# Minibinder swaps against a Methanohalophilus transcriptional regulator

The target was a transcriptional regulator protein from Methanohalophilus.

Target sequence: MRRGKLEIMIDILKVVQRTEATKTSIVYKANLNFNRADNYLEALIDQGLIAKASNRYIITNLGAGYLQKMSDVREVLEAPTC

Starting binder: NPRVERIRKAERELIRDQKKYAKKRVKEMRKSKGVSKAEIRRFIRKQRAMRRQLARELRKRVRRVLSQ

A model of the two together, with the target as the first chain:
Amino acid sequence: MRRGKLEIMIDILKVVQRTEATKTSIVYKANLNFNRADNYLEALIDQGLIAKASNRYIITNLGAGYLQKMSDVREVLEAPTC
Amino acid sequence: NPRVERIRKAERELIRDQKKYAKKRVKEMRKSKGVSKAEIRRFIRKQRAMRRQLARELRKRVRRVLSQ
Repeated sequence: MRRGKLEIMIDILKVVQRTEATKTSIVYKANLNFNRADNYLEALIDQGLIAKASNRYIITNLGAGYLQKMSDVREVLEAPTC
Repeated sequence: NPRVERIRKAERELIRDQKKYAKKRVKEMRKSKGVSKAEIRRFIRKQRAMRRQLARELRKRVRRVLSQ
């Protein structure tokens, strides 16, 4: 079952939130295609959600807020109905 | 439907925050030497496309909730 672009971006943000991460680490931990990883990282940088520092990526305040709001959406979709 | 409203609230906040960031970034780009008007136009178009994609994905999820 293939993840959509939004889920991939969320997975990347989760990796970068836990630790400063290299591209290789992000590719491995977020289960990305290495050739496509640049496209996702560039999109996240363009939106101001992560920043590149030397050979590592860090989450921004805007990125952390994005992740929190998307975690709320995921909770709604996965919550059992009462 | 409270589940749908939570998704739509998140969408509104995400779109608002992204628009605010994009406006701030464009203002900075206009003040920067060496950033062309064409580069600024490309950035604006890219931001709009990303907002449209986000809205489409969240609307799909709303439809899924409503069809259950």

All structures and binding effects here were computed rather than measured, and they may be mistaken.

## The contacts at the target's Val76 and Lys69

The first variant, R3K/Q47A, came out far behind the starting design in the prediction. The binder's Arg3, in helix 1, had rested against the target's Val76 and hydrogen-bonded to its backbone. The binder's Gln47, in helix 2, had bonded to the backbone of the target's Asp46, which an alanine side chain cannot do. The variant could not be placed reliably, and neither swap could be singled out.

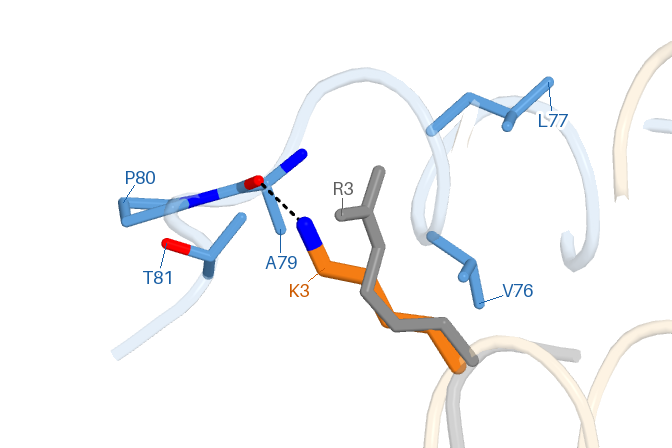
R3K beside the target's Val76, Leu77 and Ala79, with the old side chain in gray, the new one in orange and target residues in blue. Dashes in these pictures mark polar contacts in a single prediction; the text follows the consensus of the predictions, so the two can differ.

A10S/E13D was disfavored by the calculation. The binder's Ser10 only grazed the target's Lys69 and Val73, as alanine had, and Asp13 still lay against Lys69. The visible loss was nearby, where the binder's Asp17 gave up its salt bridge to that lysine, which may explain the decline.

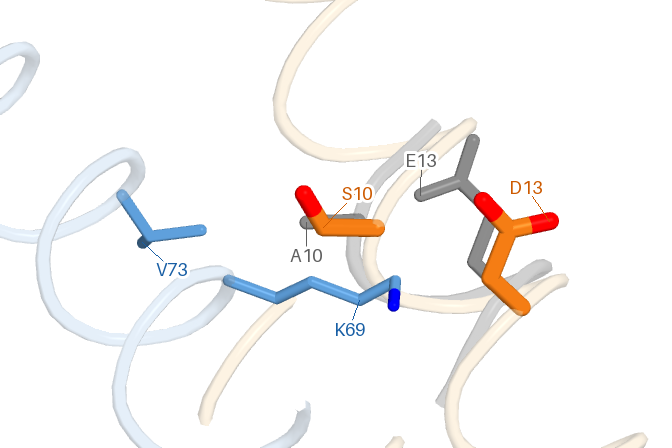
A10S and E13D with the target's Lys69 and Val73.

With R3Y/E13N, the modelled interface deteriorated sharply. The swaps replaced the binder's arginine at the target's Val76 and removed a negative charge beside the target's Lys69. No trustworthy complex emerged to show which mattered.

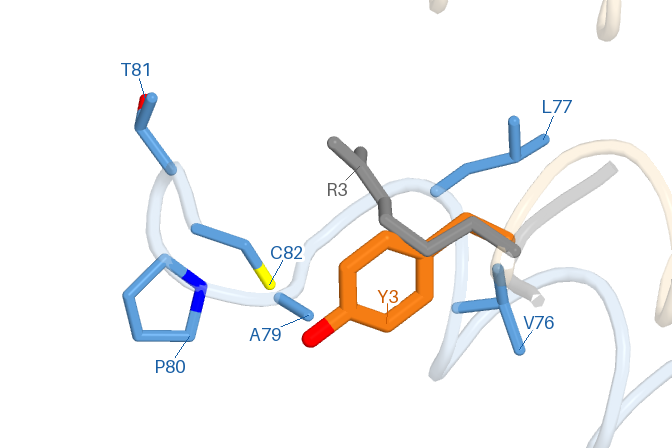
R3Y near the target's Val76, Leu77 and Ala79.

Predicted affinity was much lower for A10Q/L14M. The binder's Leu14 had nestled among the target's Tyr66, Lys69 and Met70, one helical turn from the small Ala10. Two longer, flexible side chains may have fitted this stretch poorly, but the binding mode was too uncertain to tell.

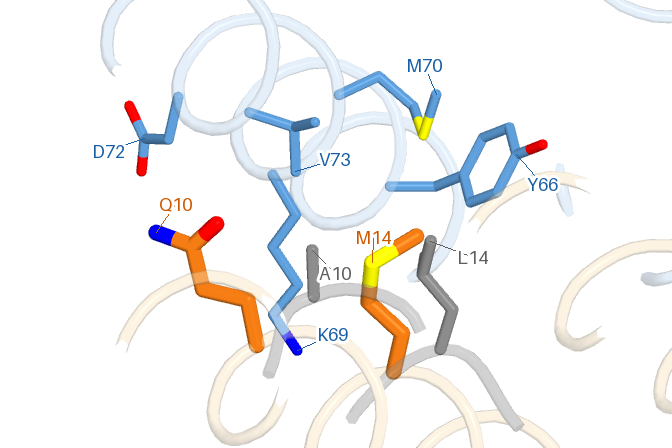
L14M and A10Q facing the target's Tyr66, Lys69, Met70 and Val73.

## The patches around the target's Leu62 and Met70

R3L/Y21N was far inferior by the score, with no dependable placement. The binder's Tyr21 had covered the target's Gln47, Gly48 and Leu62, a surface that a small, polar asparagine would struggle to span. Leucine at binder position 3 also lacked arginine's hydrogen-bonding group.

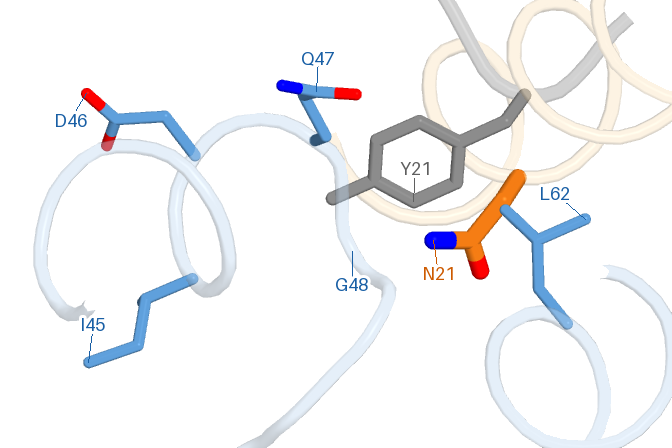
Y21N by the target's Gln47, Gly48 and Leu62.

The calculation disfavored K46L/L58F. In helix 2 of the binder, Phe58 kept leucine's contact with the target's Met70 and also reached Val73. Leu46, however, hardly met the target's Asp46, where lysine had made a salt bridge. The lost charge pair plausibly outweighed the extra packing.

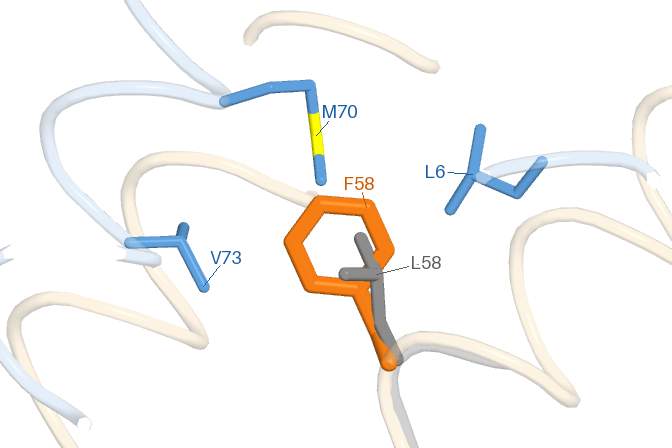
L58F with the target's Leu6, Met70 and Val73.

D17W/L54I fell well behind in the prediction. Tryptophan removed the binder's Asp17 salt bridge to the target's Lys69 and added considerable bulk. Isoleucine brought a beta-branched side chain, less comfortable in a helix, to where the binder's Leu54 had met the target's Leu6. Either could have hurt, and the model settled on no clear arrangement.

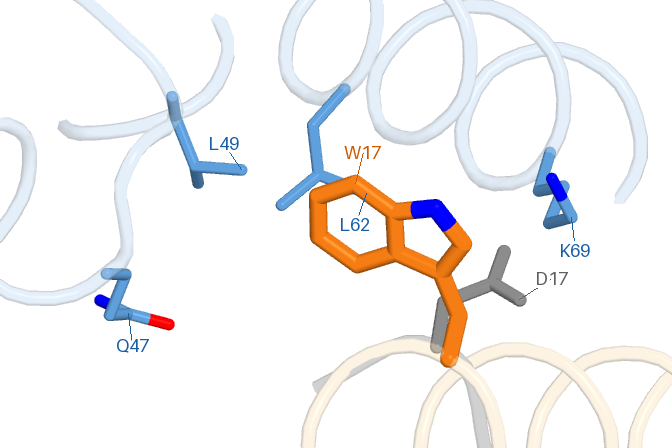
D17W laid onto the earlier design's pose, near the target's Leu49, Leu62 and Lys69.

A10I/Y21F came out ahead in the prediction and became the incumbent, so both swaps were carried forward. Where Ala10 had scarcely reached the target, the binder's Ile10 sat against Lys69, Asp72 and Val73. Phe21 covered the same target residues as tyrosine, while the binder's Leu14 slipped away from Met70. Isoleucine probably filled spare room against the valine and the lysine's hydrocarbon stem, although the swaps were not tested apart.

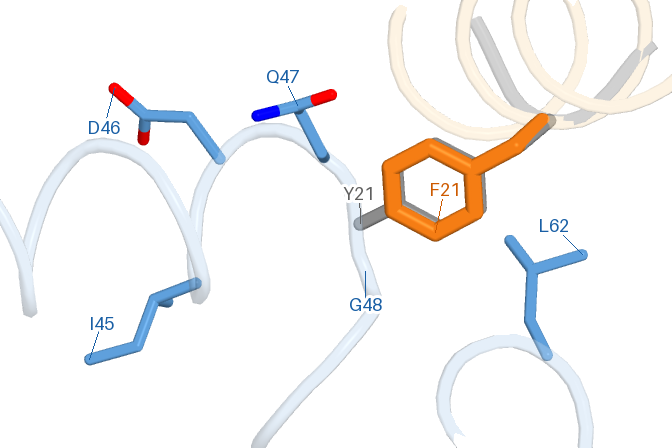
Y21F against the target's Gln47, Gly48 and Leu62.

## The face along the target's Tyr66 and Lys69

L14Q/F43W finished about level with the incumbent in the prediction and was not kept. The binder's Gln14 preserved leucine's contacts with the target's Tyr66 and Lys69 and added a hydrogen bond to the lysine. Trp43 leaned on the target's Asp46, which phenylalanine had only brushed. Elsewhere, the binder's Gln18 gained a hydrogen bond, its Gln47 lost one and its Glu13 left Lys69, so gains and losses seem to have cancelled.

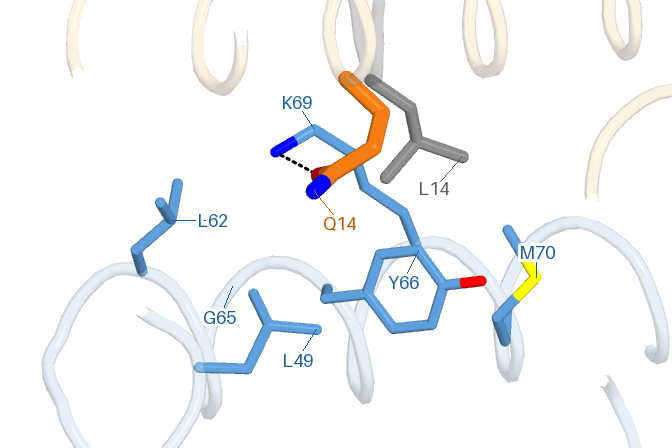
L14Q among the target's Leu62, Tyr66, Lys69 and Met70.

For L14F/L54K, predicted affinity was lower. The binder's Phe14 reached the target's Leu49 as well as Tyr66 and Lys69. Lys54 left the target's Leu6 to lie against its Tyr66 and hydrogen-bond to its Gln47. Meanwhile, the binder's Glu13 and Leu58 lost contact with Lys69 and Val73, respectively. Burying a charge in place of leucine may have cost more than the new contacts returned.

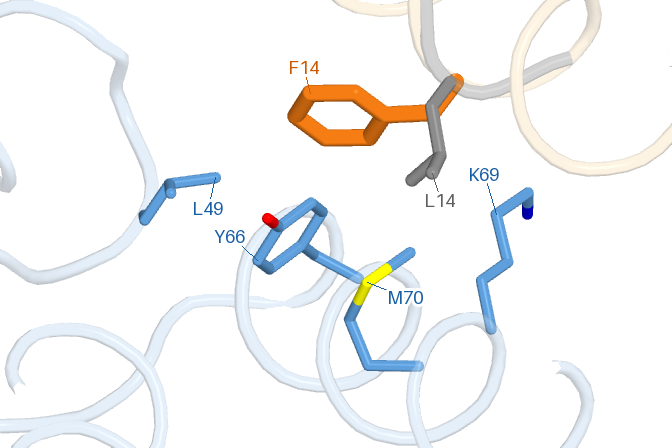
L14F with the target's Leu49, Tyr66, Lys69 and Met70.

L14E/F21K was strongly disfavored by the calculation, which found no convincing way to dock it. Both swaps put charges where nonpolar binder side chains had covered the target, at Tyr66 and Lys69 and around Leu62. Stripping water from those charges would probably be expensive.

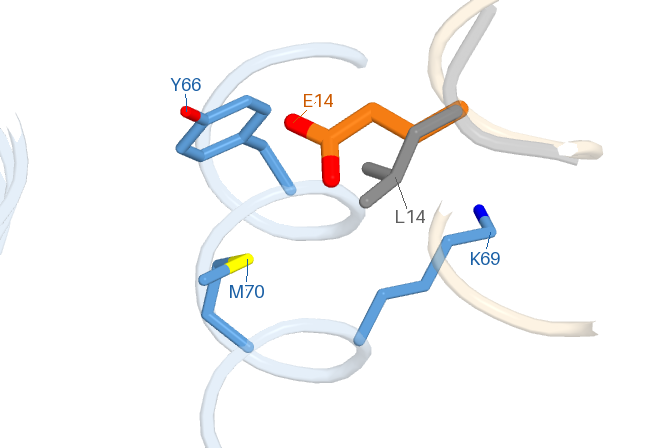
L14E laid onto the earlier design's pose, beside the target's Tyr66, Lys69 and Met70.

## The charged contacts and the target's C-terminal end

The modelled interface deteriorated with E13K/K46M. The binder's Lys13 still touched the target's Lys69, but now set like charges side by side. Met46 lay against the target's Asp46 without lysine's salt bridge. Both nonpolar replacements at binder position 46 had thus accompanied a decline, hinting that the charge was useful.

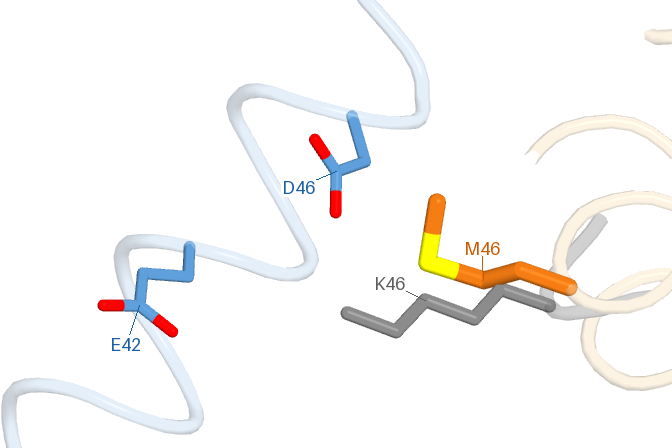
K46M near the target's Glu42 and Asp46.

R3S/R61G made little difference to predicted affinity, and the incumbent stayed. The binder's Ser3 lost arginine's hydrogen bonds to the backbone of the target's Val76 and Leu77. Gly61 gave up a salt bridge to the target's Glu7 and most of the contact with Leu77, and the binder's Leu54 parted from Leu6. The contacts did not explain this tolerance, but neither arginine appeared essential here.

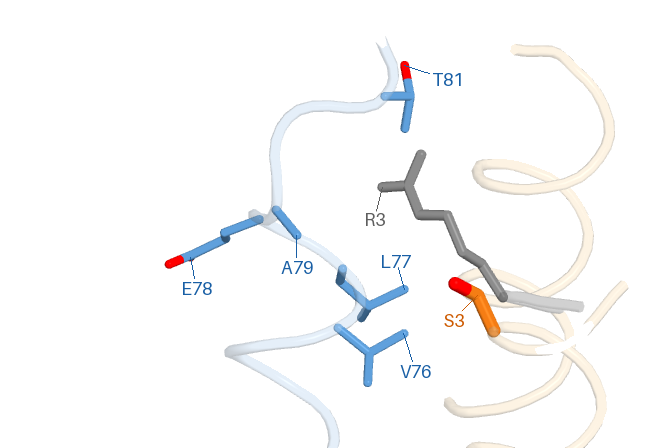
R3S by the target's Val76, Leu77 and Ala79.

L14F/V65W proved far inferior by the score and could not be positioned with confidence. The binder's Val65 had touched the target's Leu77, and tryptophan may have been too large there. Phe14 had now featured in two declines, so it could not be cleared either.

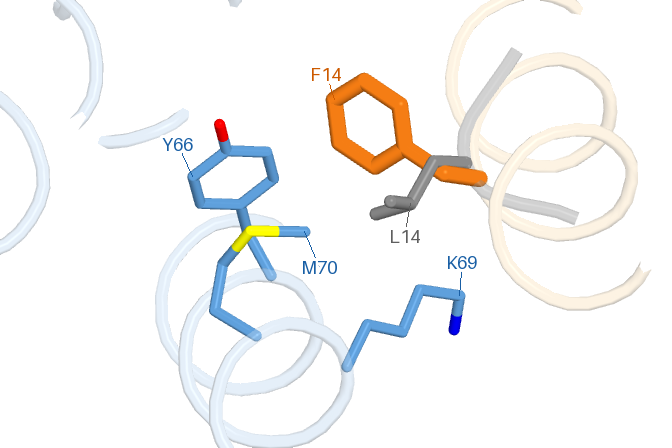
L14F beside the target's Tyr66, Lys69 and Met70.

## The middle of helix 1 and the target's Gln47

Predicted affinity dropped steeply with I10F/Q18A, and no credible complex was obtained. The binder's Gln18 had made no lasting contact with the target, whereas Ile10 fitted against Lys69, Asp72 and Val73. Crowding by the rigid ring was therefore the likelier explanation, though the contribution of Ala18 remained unknown.

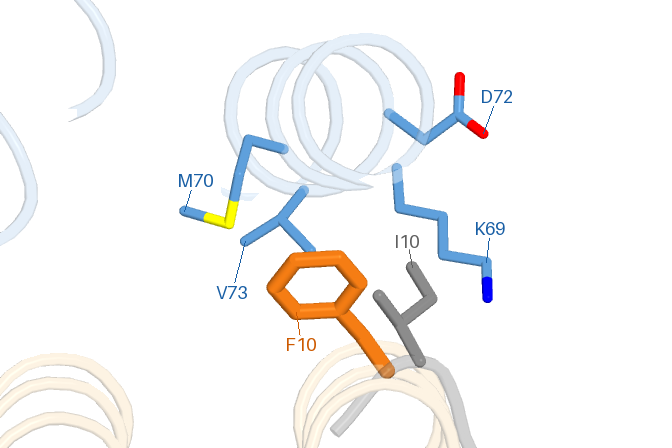
I10F facing the target's Lys69, Asp72 and Val73.

F21Y/Q47S came out behind in the prediction. The restored Tyr21 covered the same target patch as phenylalanine, but the binder's Asp17 lost its contact with Leu62. The binder's Ser47 hydrogen-bonded to the target's Gln47 instead of the Asp46 backbone. New contacts from the binder's Gln18 and Met50 did not compensate. The added hydroxyl on the ring or the shorter reach of serine could have been responsible.

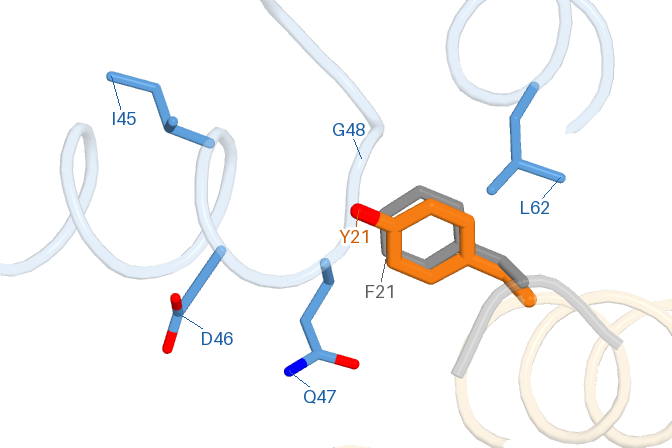
F21Y with the target's Gln47, Gly48 and Leu62.

By the score, L14N/D17I was inferior. The binder's Asn14 stayed against the target's Tyr66 and Lys69, without the hydrogen bond that the longer glutamine had made. Ile17 only skimmed Leu62 and Lys69, where aspartate had touched the first and formed a salt bridge with the second. Other contacts were reshuffled, but the missing charge pair offered the simplest reading.

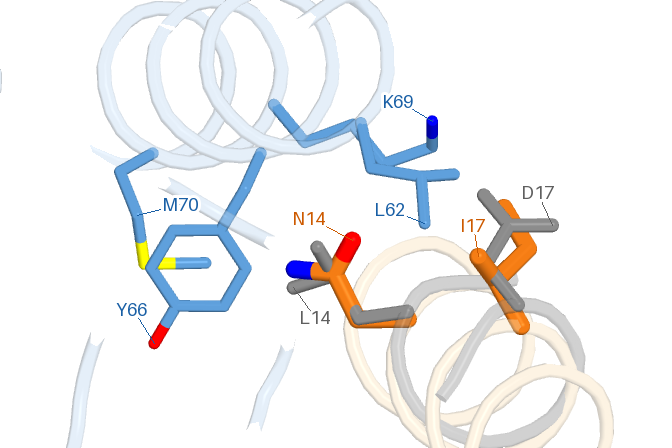
L14N and D17I with the target's Leu62, Tyr66 and Lys69.

## The two ends of the target chain

With M50E/Q53F, the modelled interface improved greatly, and this variant became the incumbent. The binder's Met50 had lain against the target's Ala43 and Gln47; Glu50 kept the latter contact and formed a salt bridge with Lys5. Phe53 settled on the target's Lys5 and Leu6, where glutamine had made no persistent contact. The binder's Leu54 let go of Leu6, while its Arg61 reached Val73. The pair seemed to suit both parts of Lys5, with an acid for its charged tip and a ring for its stem, although neither swap could be credited alone.

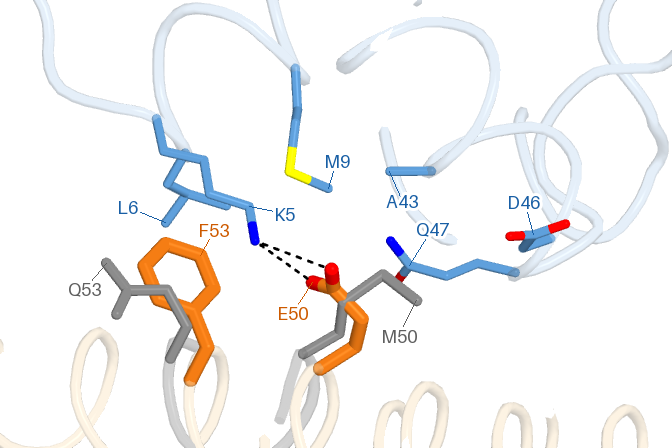
M50E and Q53F near the target's Lys5, Leu6, Ala43 and Gln47.

R3K/V26A left the prediction essentially unchanged and was not adopted. The binder's Lys3 still rested on the target's Val76 and also touched Ala79, moving its hydrogen bond to that residue's backbone. Binder position 26 stayed clear of the target with either side chain. This tolerance of lysine cast suspicion on Q47A in the first variant, though the rest of the binder had changed since then.

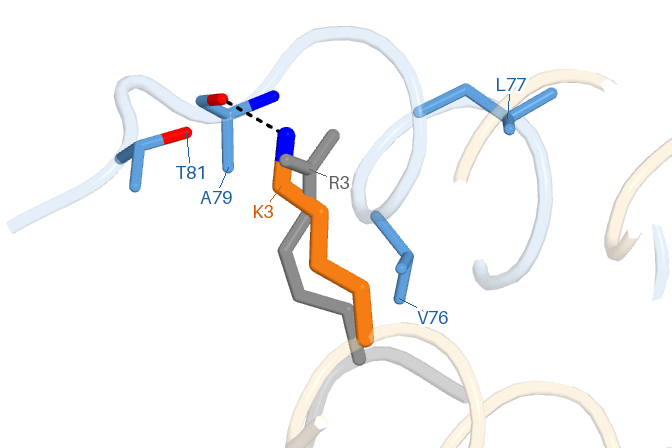
R3K with the target's Val76, Leu77 and Ala79.

## What this target wants from a binder

The best design carried A10I/Y21F/M50E/Q53F. It came out far ahead of the start in the prediction, with a confidently modelled interface.

Final binder: NPRVERIRKIERELIRDQKKFAKKRVKEMRKSKGVSKAEIRRFIRKQRAERRFLARELRKRVRRVLSQ

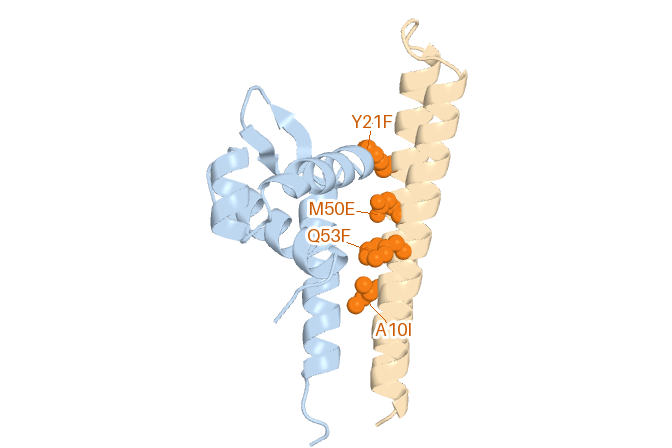
The whole final complex, with the target in pale blue, the binder in pale orange and the side chains that differ from the start as orange spheres.

Along binder helix 1, the predictions favored a medium-sized hydrophobic residue at position 10, against the target's Lys69 and Val73, and an aromatic ring at 21, over Gly48 and Leu62. Between them they favored leucine at 14, with glutamine tolerated, and acidic residues at 13 and 17 beside the target's Lys69, with Asp17 making the salt bridge.

On binder helix 2, they favored an acid at 50 together with an aromatic ring at 53, engaging the target's Lys5 and Leu6. Glutamine at 47 appeared worth keeping for its bond to the target's Asp46 backbone, and Leu58 supplied nonpolar contact with Met70 and Val73. Lys46 also fared better than its nonpolar replacements, although its salt bridge was not evident in the final model. The binder's Arg3 and Arg61 looked more negotiable.

The predictions argued against large rings at binder positions 10, 17 and 65, a small polar or charged residue at 21, and the loss of acidic side chains near the target's Lys69. Every variant held two swaps, so these preferences remain inferences about individual positions. Both advances placed a nonpolar side chain where the binder had made little or no contact, while leaving its salt bridge to Lys69 intact.